Binder design against a Cytophagales single-stranded DNA-binding protein

Target, single-stranded DNA-binding protein from Cytophagales: MARGLNKVILIGNLGADPEVRTLESGSVVATFNLATTEAYTDRQGNRQSITEWHRIEMWDSLAKIAEQYLRKGSQVYIEGKIRTDNWEDKDGNKRSTVKIRAQSMILLGGRPEEYASSSNASTNKPLVEQSSPSTEEIPPFLTDDNEDDLPF

Starting nanobody (numbered sequentially, not by an antibody scheme): QVQLQESGGGLVQAGGSLRLSCATSTHTLSTYHMAWFRQAPGKEREFVAVLLRLIDRTDYANSVKNRFTISRDNAKNTVYLQMNSLKPEDTAVYYCAAATAPVVLQVPELVDNWGQGTQVTVSS

Here is the predicted structure of the unmutated complex.
């Protein structure tokens, strides 16, 4: 019997450099927010856009590649799955965070710009503006079933 | 098994055009991202173009944008590279590649499915 399908495919741009941590187990995790922007025409005929932010989590070899090559503004293709982490904050409130656990990634576009000026990477048309989301939503987990239970 | 065989290379004058073909084994186009790389004499192998497996999205190296087009024909299990407005700097051995993930296009060492290559020489 089929169990269902959990698959996400995204192309978007990083809102900031990845945050990378090495756990005591030796596992490496990288996290970042990825913006996807769609253009559409509203009911009045005006051109509009909508940006969705996605929390991306990468592990081990993929996380190391993210640390080395991905930067703010990098455009990436992501395959992964939706994961929900449940946790409890300092005040005892139950919280949940939705993330995309990446299974594969392709860095698109030209070169990563850590070696050259950023003007080439952006081409004067930044797709991602730092509008609101942040990466501080990486909870201290109590009962996460990530690859090997995150960072305790 | 991944089988990749390039063809269509040759000598061409600057400003001319050439189309490379990459014959692939059954199911390769549905399983792998398909790409072209090239290697000029004395240089490292470099990315040229990619066609993503799940959507018909392409990407190109800056040096070939608007001159080269990657495409495929699923019925023939073939990937193409149409090369227009060729320059002497395009002279290289061109390689077809099939990749899953992770892939960083600027790091060819992460790709492990290569064809044998086809020589393209652009004379001035």
């Amino acid at each position: 019997m089929a169990r269902g399908l959990n698959k996400v495919i995204l192309i978007g741009n990083l809102g900031a450099d990845p945050e990378v941590r090495t756990l005591e187990s030796g596992s490496v995790v990288a996290t970042f927010n990825l913006a996807t922007t769609e253009a559409y025409t509203d009911r009045q005929g005006n051109r509009q856009s909508i940006t969705e932010w996605h929390r991306i989590e990468m592990w081990d070899s993929l996380a190391k590649i993210a640390e080395q090559y991905l930067r703010k503004g990098s455009q990436v293709y992501i395959e992964g799955k939706i994961r929900t982490d449940n946790w409890e904050d300092k005040d005892g409130n139950k919280r949940s965070t939705v993330k995309i656990r990446a299974q594969s990634m392709i860095l698109l576009g030209g070169r990563p710009e850590e070696y050259a000026s950023s003007s080439n990477a952006s081409t004067n048309k930044p797709l991602v503006e730092q509008s609101s989301p942040s990466t501080e939503e990486i909870p201290p987990f109590l009962t996460d079933d990530n690859e090997d239970d995150l960072p305790f | 098994q991944v089988q990749l065989q390039e063809s269509g290379g040759g000598l061409v004058q600057a400003g001319g055009s050439l189309r490379l073909s990459c014959a692939t084994s059954t199911h390769t186009l549905s399983t792998y991202h398909m790409a072209w790389f090239r290697q000029a004499p004395g240089k490292e192998r470099e990315f040229v173009a990619v066609l993503l497996r799940l959507i018909d999205r392409t990407d190109y190296a800056n040096s070939v944008k608007n001159r080269f087009t990657i495409s495929r024909d699923n019925a023939k299990n073939t990937v193409y590279l149409q090369m227009n407005s060729l320059k002497p700097e395009d002279t290289a051995v061109y390689y077809c590649a099939a990749a899953t993930a992770p892939v960083v296009l600027q790091v060819p060492e992460l790709v492990d499915n290569w064809g044998q290559g086809t020589q393209v020489t652009v004379s001035s």

All structures and binding outcomes here are computed predictions, not measurements.

1. The first swap is L110V in the binder's CDR3, where the leucine only grazes target I65. Carrying L110V, the binder forms a weaker predicted interaction than its parent, the starting design, so the swap is dropped. The variant cannot be placed reliably on the target. Valine may be too short to reach I65, though such a faint contact is a thin explanation.

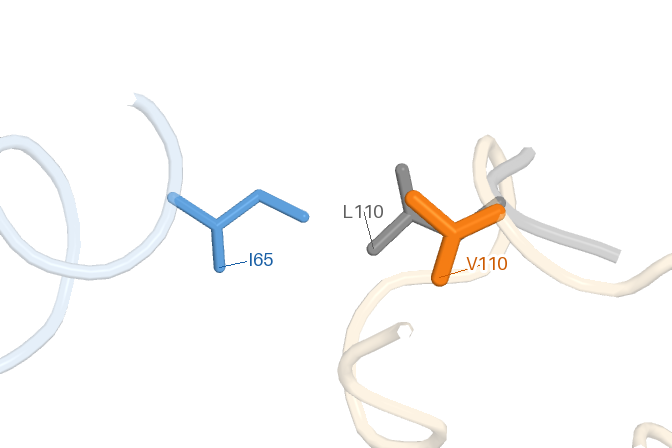
Binder L110V beside target I65, with the old side chain in gray, the new one in orange and target residues in blue. Throughout, dashed lines are the polar contacts of just the one model drawn; the discussion ignores those that don't recur across predictions.

2. R53H/D56G changes two CDR2 residues. Binder R53 forms a salt bridge with target E79 but also sits near the positive charge of target K7, while binder D56 has no lasting contact. The pair is predicted to be a wash, and the parent stays. H53 only brushes E79, binder H33 gains a hydrogen bond to it, and binder A101 loses its packing on target S104. The new bond and relief from K7 may offset the lost salt bridge.

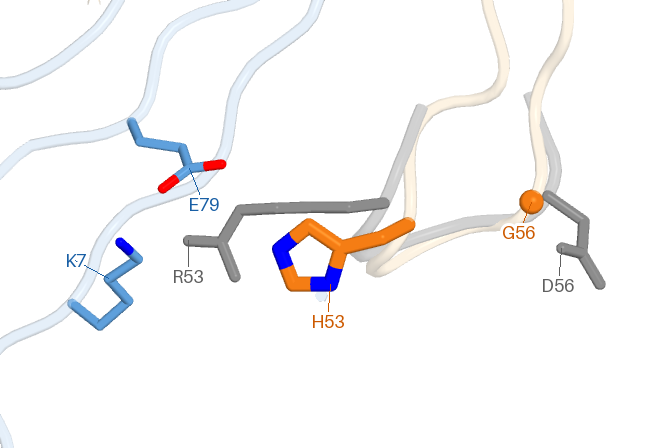
Binder R53H/D56G with target K7 and E79.

3. R57Y replaces a CDR2 arginine that rests against target I11. The model says R57Y leaves the interface about as strong as before, and it is not kept. The tyrosine covers both I11 and L108 of the target. A ring is a reasonable partner for these hydrophobic side chains, but the extra contact brings no clear gain.

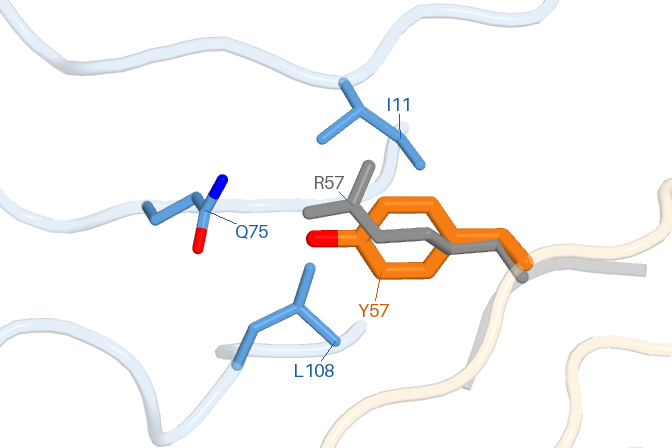
Binder R57Y with target I11, Q75 and L108.

4. L52I moves the branch point of a CDR2 side chain lying against target Y77. With L52I, predicted affinity holds, and the parent keeps its leucine. Isoleucine meets the same ring, so this contact seems to accept either shape.

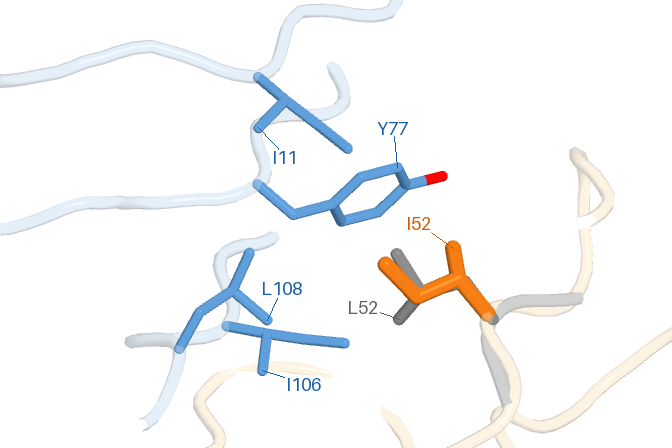
Binder L52I with target I11, Y77, I106 and L108.

5. I55L alters a CDR2 residue in glancing contact with target I11 and Y77. Basically, I55L pushes predicted binding nowhere, so it is left out. Leucine settles against target I9 and I11, apparently trading one modest hydrophobic fit for another.

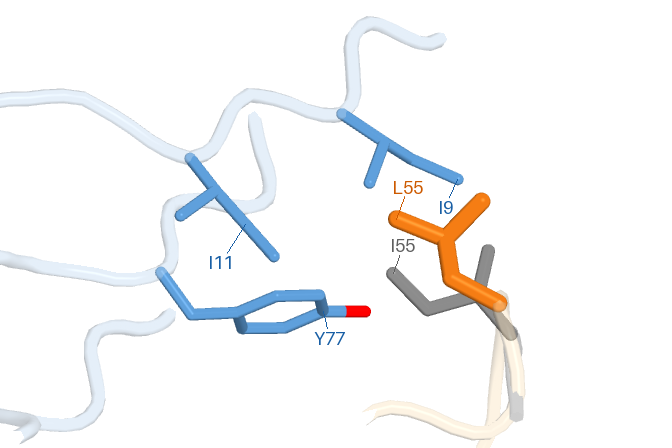
Binder I55L with target I9, I11 and Y77.

6. This round makes L54W/R57W/A101S/V103I. In CDR2, L54 lies against target I9 and E79, and R57 against target I11. In CDR3, A101 touches target S104, and the V103 backbone hydrogen-bonds to the backbone of target M105 and L107. If these swaps are made, the binder is expected to bind about equally well, and the parent stands. The old contacts persist, while W54 adds a hydrogen bond to target E79, W57 reaches target L108, S101 bonds to the target M105 backbone and I103 meets target I106. Further CDR3 contacts form too, so the contacts alone don't explain the flat result.

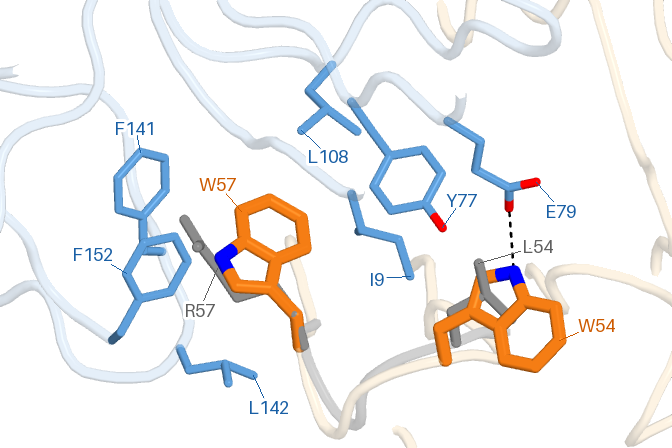
Binder R57W and L54W, with the old binder laid onto the new pose, near target I9, Y77, E79 and L108.

7. P102G/V104I/Q106V/V107P rewrites much of CDR3. Binder P102 sits on the target's helical L62 and I65, and V104 on target Y69 and L107. Binder Q106 skims target L107 and G109, and binder V107 leans on Y69. Carrying this set, the binder forms a far weaker predicted interaction than the parent, and the set is discarded. No trustworthy pose emerges. Added flexibility from glycine or a constraint from proline could upset the backbone pairing at binder V103, but no single swap can be blamed.

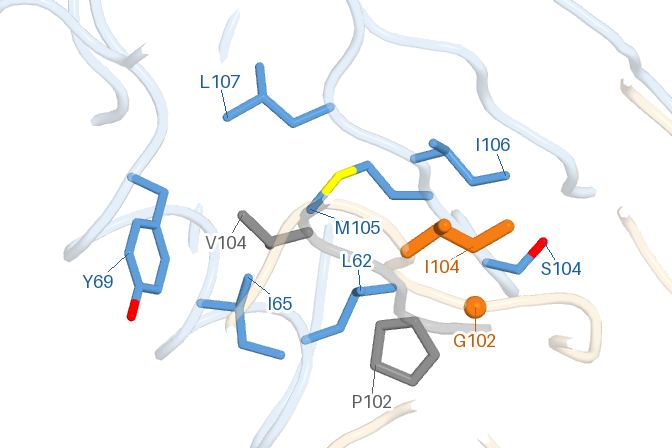
Binder V104I and P102G, laid onto the earlier design's pose, with target L62, I65, Y69 and S104 through L107.

8. A101G/P102V changes the CDR3 alanine that touches target S104 and the proline on target L62 and I65. The pair is a predicted improvement and becomes the parent. V102 keeps both helix contacts, while G101 only skims target S104 and M105. In CDR2, L52 gains target L108 and I55 gains target Y77, while L54 loses its packing on target I9 and E79. Plausibly the loop settles better without the proline ring while valine still covers the hydrophobic patch, though the two swaps are not tested separately.

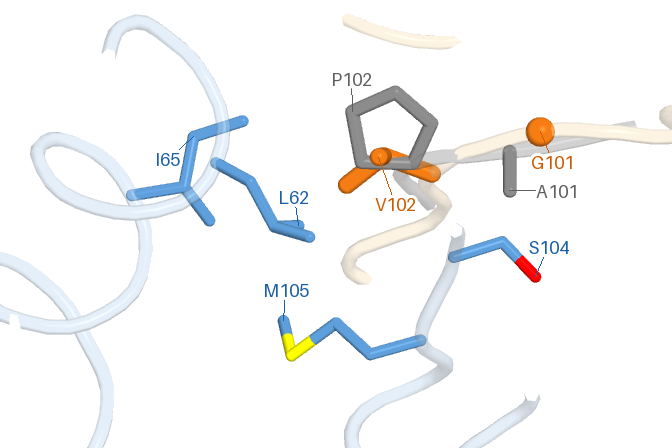
Binder A101G/P102V with target L62, I65, S104 and M105.

9. Next is L52I/I55V/V102L/V107S. In CDR2, L52 contacts target Y77, I106 and L108, and I55 contacts target I9 and Y77. In CDR3, V102 covers target L62 and I65, and V107 meets target Y69. The model says these swaps greatly weaken the interface, so none is kept. I52 retains only Y77, V55 hardly reaches its partners, S107 lets go of Y69, and binder V103 loses its backbone bond to target L107. L102 still covers the helix. Since L52I was neutral on an earlier parent, the other swaps or the combined loss of hydrophobic packing are the likelier cause.

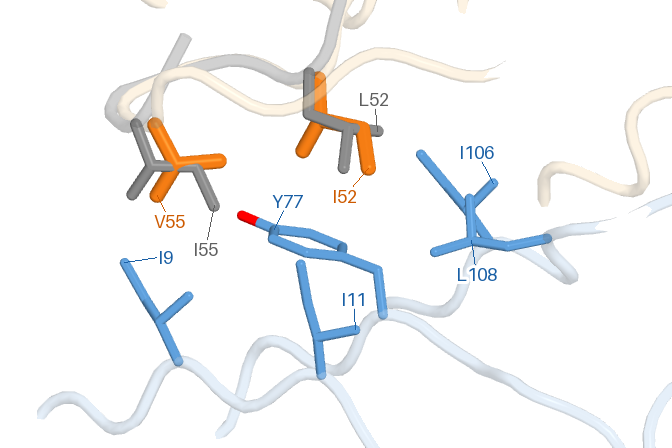
Binder L52I and I55V with target I9, I11, Y77, I106 and L108.

10. R53P replaces the CDR2 arginine that pairs with target E79 near target K7. As a result of R53P, computed affinity decreases sharply, and the parent stays. Proline makes no stable contact. Binder L52 loses target L108 and binder D59 loses its bond to the target G109 backbone, although binder L54 and G101 gain contacts. Histidine gave up the same salt bridge at no clear cost in round 2, so proline's restricted backbone is the more likely problem.

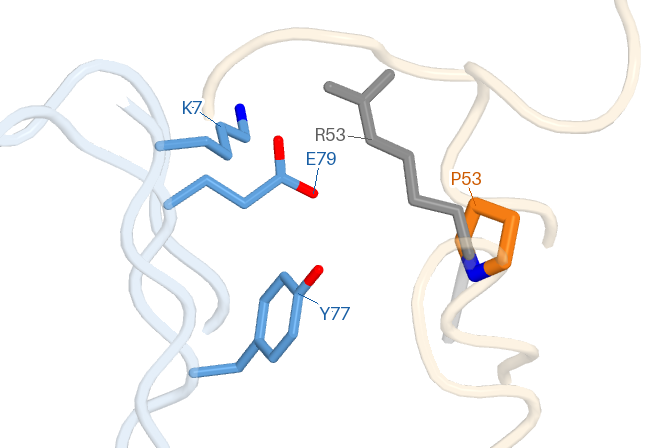
Binder R53P with target K7, Y77 and E79.

11. D59F replaces a CDR2 aspartate that lies on target L108 and hydrogen-bonds to the backbone of target G109. Basically, D59F pushes predicted binding upward, and it joins A101G/P102V in the parent. The ring spans target I11 and L108, while binder L52 comes off L108. Covering this greasy patch with an aromatic group instead of a charge appears to be worth more than the lost hydrogen bond.

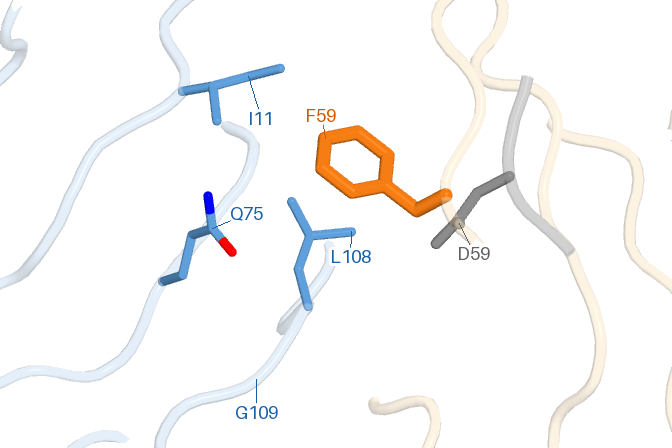
Binder D59F with target I11, Q75, L108 and G109.

12. This round makes R53H/A99L/T100K/Q106T. Binder R53 still pairs with target E79 near K7. In CDR3, A99 has no regular partner, T100 brushes target S104, and Q106 rests on target R111. If these swaps are made, the binder is predicted to bind better, so all four enter the parent. The pose shifts, and of the new residues only T106 holds a contact, with target L127. Binder H33 gains a hydrogen bond to target E79, binder L54 packs against that glutamate, and binder I55 reaches target I11. The benefit may come from this reseating, but it cannot be assigned to one swap.

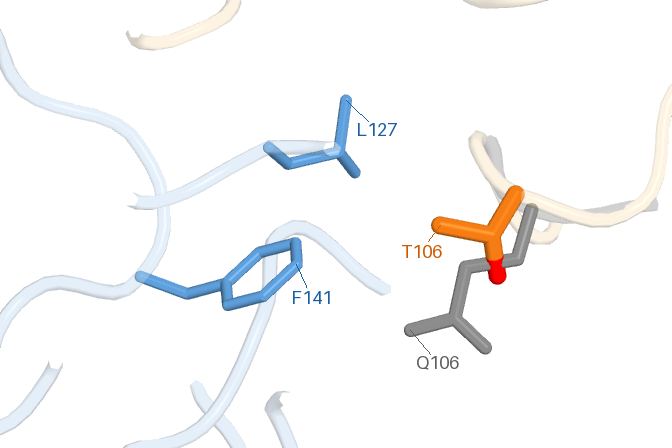
Binder Q106T, with the old binder laid onto the new pose, near target L127 and F141.

13. H33Y/L54K/R57L/V103Y involves all three binding loops. H33 in CDR1 lies on target Y77 and I106 and bonds to target E79. Binder L54 contacts target I9 and E79, R57 grazes target I11, and V103 pairs with the target backbone while touching I106. Carrying these swaps, the binder forms a weaker modelled interaction than the parent, and they are dropped. In a shifted pose, Y33 hydrogen-bonds to target Y77 and E79, and L57 remains marginal. K54 makes a salt bridge with E79 but comes near target K7, and Y103 keeps the backbone bonds but loses I106. Charge repulsion and lost packing are both plausible costs.

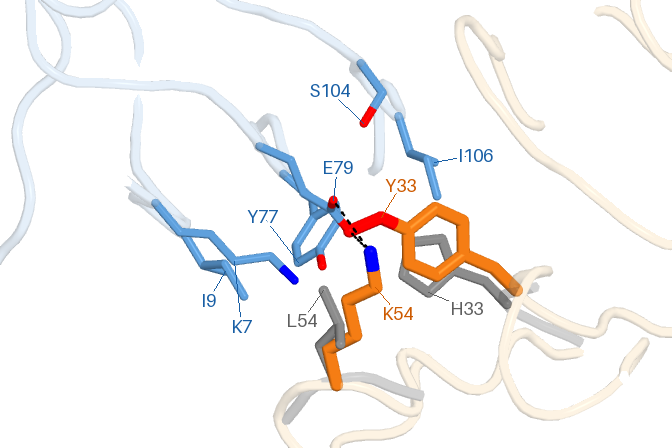
Binder H33Y and L54K with target K7, I9, Y77, E79 and I106.

14. T106Q restores the original glutamine where the binder's threonine touches target L127. By prediction, T106Q is likely a wash, and the parent keeps T106. Glutamine makes only light contact with target L107, L108 and G109. This suggests that neither threonine nor its L127 contact is essential to the gain in round 12.

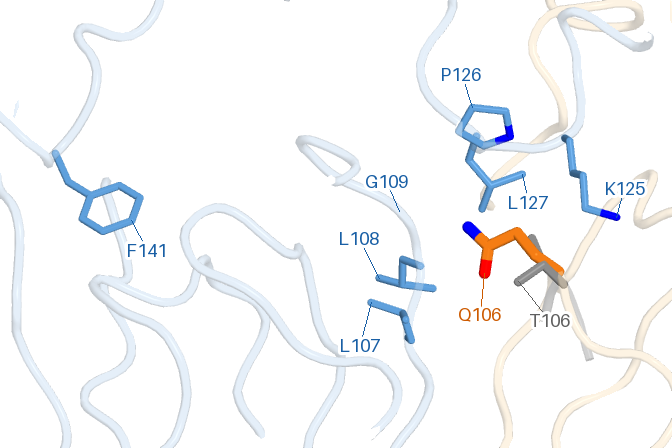
Binder T106Q with target L107, L108, G109 and L127.

15. F59D/T106Q makes two reversions, at binder F59 on target I11 and L108, and at binder T106 on target L127. The model says the pair weakens the interface, so the parent is unchanged. The binder moves, with D59 just skimming target L108 and G109, and Q106 resting on target G110. Because T106Q alone is neutral, losing the phenylalanine is the probable cause, in agreement with round 11.

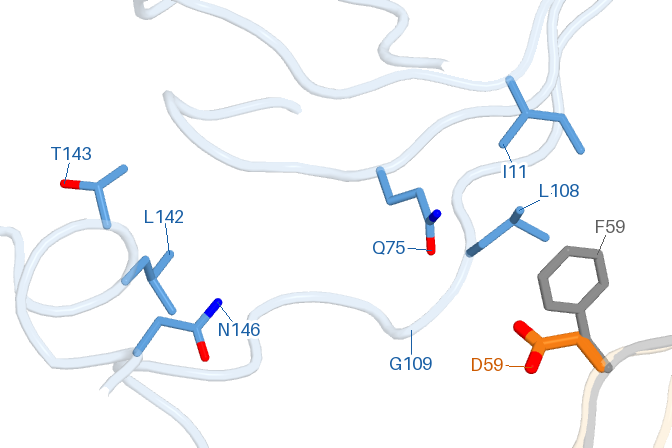
Binder F59D with target I11, Q75, L108 and G109.

16. L54Y/T58H changes the CDR2 leucine on target I9 and E79, along with a threonine that has no consistent contact. As a result of L54Y/T58H, expected affinity decreases, and the pair is set aside. Y54 keeps both partners and adds target K7, while H58 stays unengaged. The pose changes, and binder I55 loses target Y77. The ring may displace its neighbor, but tryptophan was tolerated at 54 within the round 6 set, so size alone is no explanation, and T58H may contribute.

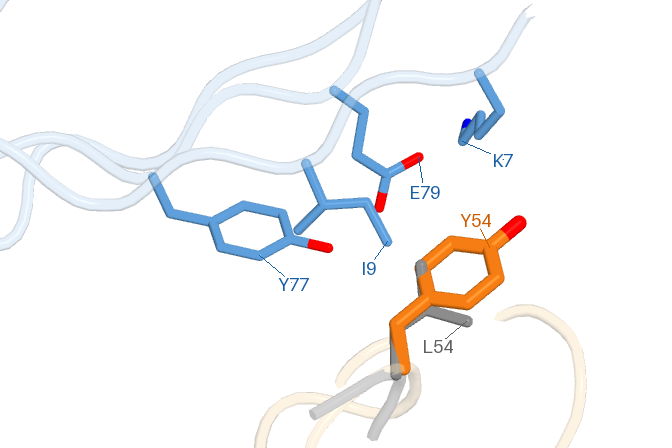
Binder L54Y with target K7, I9, Y77 and E79.

17. G101I/L105W enlarges two CDR3 residues. Binder G101 shares a backbone hydrogen bond with target M105, and binder L105 sits on target I106 and L108. Basically, the pair pushes predicted binding far downward and is rejected. I101 contacts target L62 and S104, while W105 moves to target L107 and P112. The backbone bond to target M105 passes from binder V103 to V102, which leaves target L62, and binder I55 loses target I11. The added bulk seems to pull the loop out of register with the target strand, though either swap could be responsible.

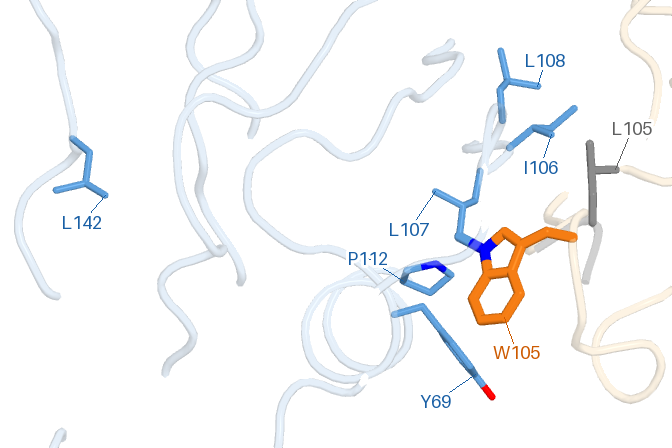
Binder L105W with target Y69, I106, L107, L108 and P112.

The best design is the parent from round 12, carrying R53H/D59F/A99L/T100K/A101G/P102V/Q106T. It is predicted to bind far better than the start, and its interface is modelled with confidence.

Final sequence: QVQLQESGGGLVQAGGSLRLSCATSTHTLSTYHMAWFRQAPGKEREFVAVLLHLIDRTFYANSVKNRFTISRDNAKNTVYLQMNSLKPEDTAVYYCAALKGVVVLTVPELVDNWGQGTQVTVSS

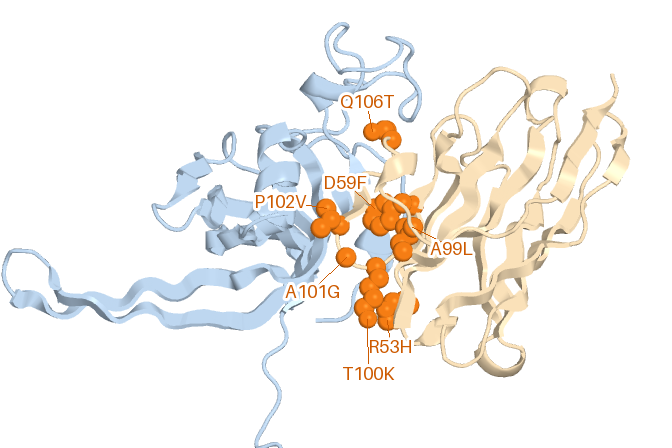
The final complex, with the target in pale blue, the binder in pale orange and side chains that differ from the start as orange spheres.

For this target, the predictions favor backbone pairing surrounded by hydrophobic packing. In CDR3, binder G101 and V103 bond to the target strand at M105, and V103 also bonds to target L107. Keep binder 101 small, with aliphatic side chains around the pairing: V102 on target L62 and I65, V104 and V107 on target Y69, L105 on target I106 and L108, and L110 on target I65.

On the target's sheet, the best-supported single choice is phenylalanine at binder 59, covering target I11 and L108. Leucine or isoleucine suits binder 52 and 55, which together cover target I9, I11 and Y77, while binder L54 lies on target I9 and E79. Binder H33 sits against target Y77 and I106 and hydrogen-bonds to E79, so a salt bridge to that glutamate appears unnecessary.

The predictions disfavor proline at binder 53, aspartate at 59 and valine at 110. With less certainty, because those swaps come in groups, they also argue against bulk at binder 101 and 105, lysine at 54 near target K7, and trimming the hydrophobic side chains at 55 and 107. Extra contacts alone do not reliably raise predicted affinity, so check first that a swap preserves the CDR3 pairing and the packing around it.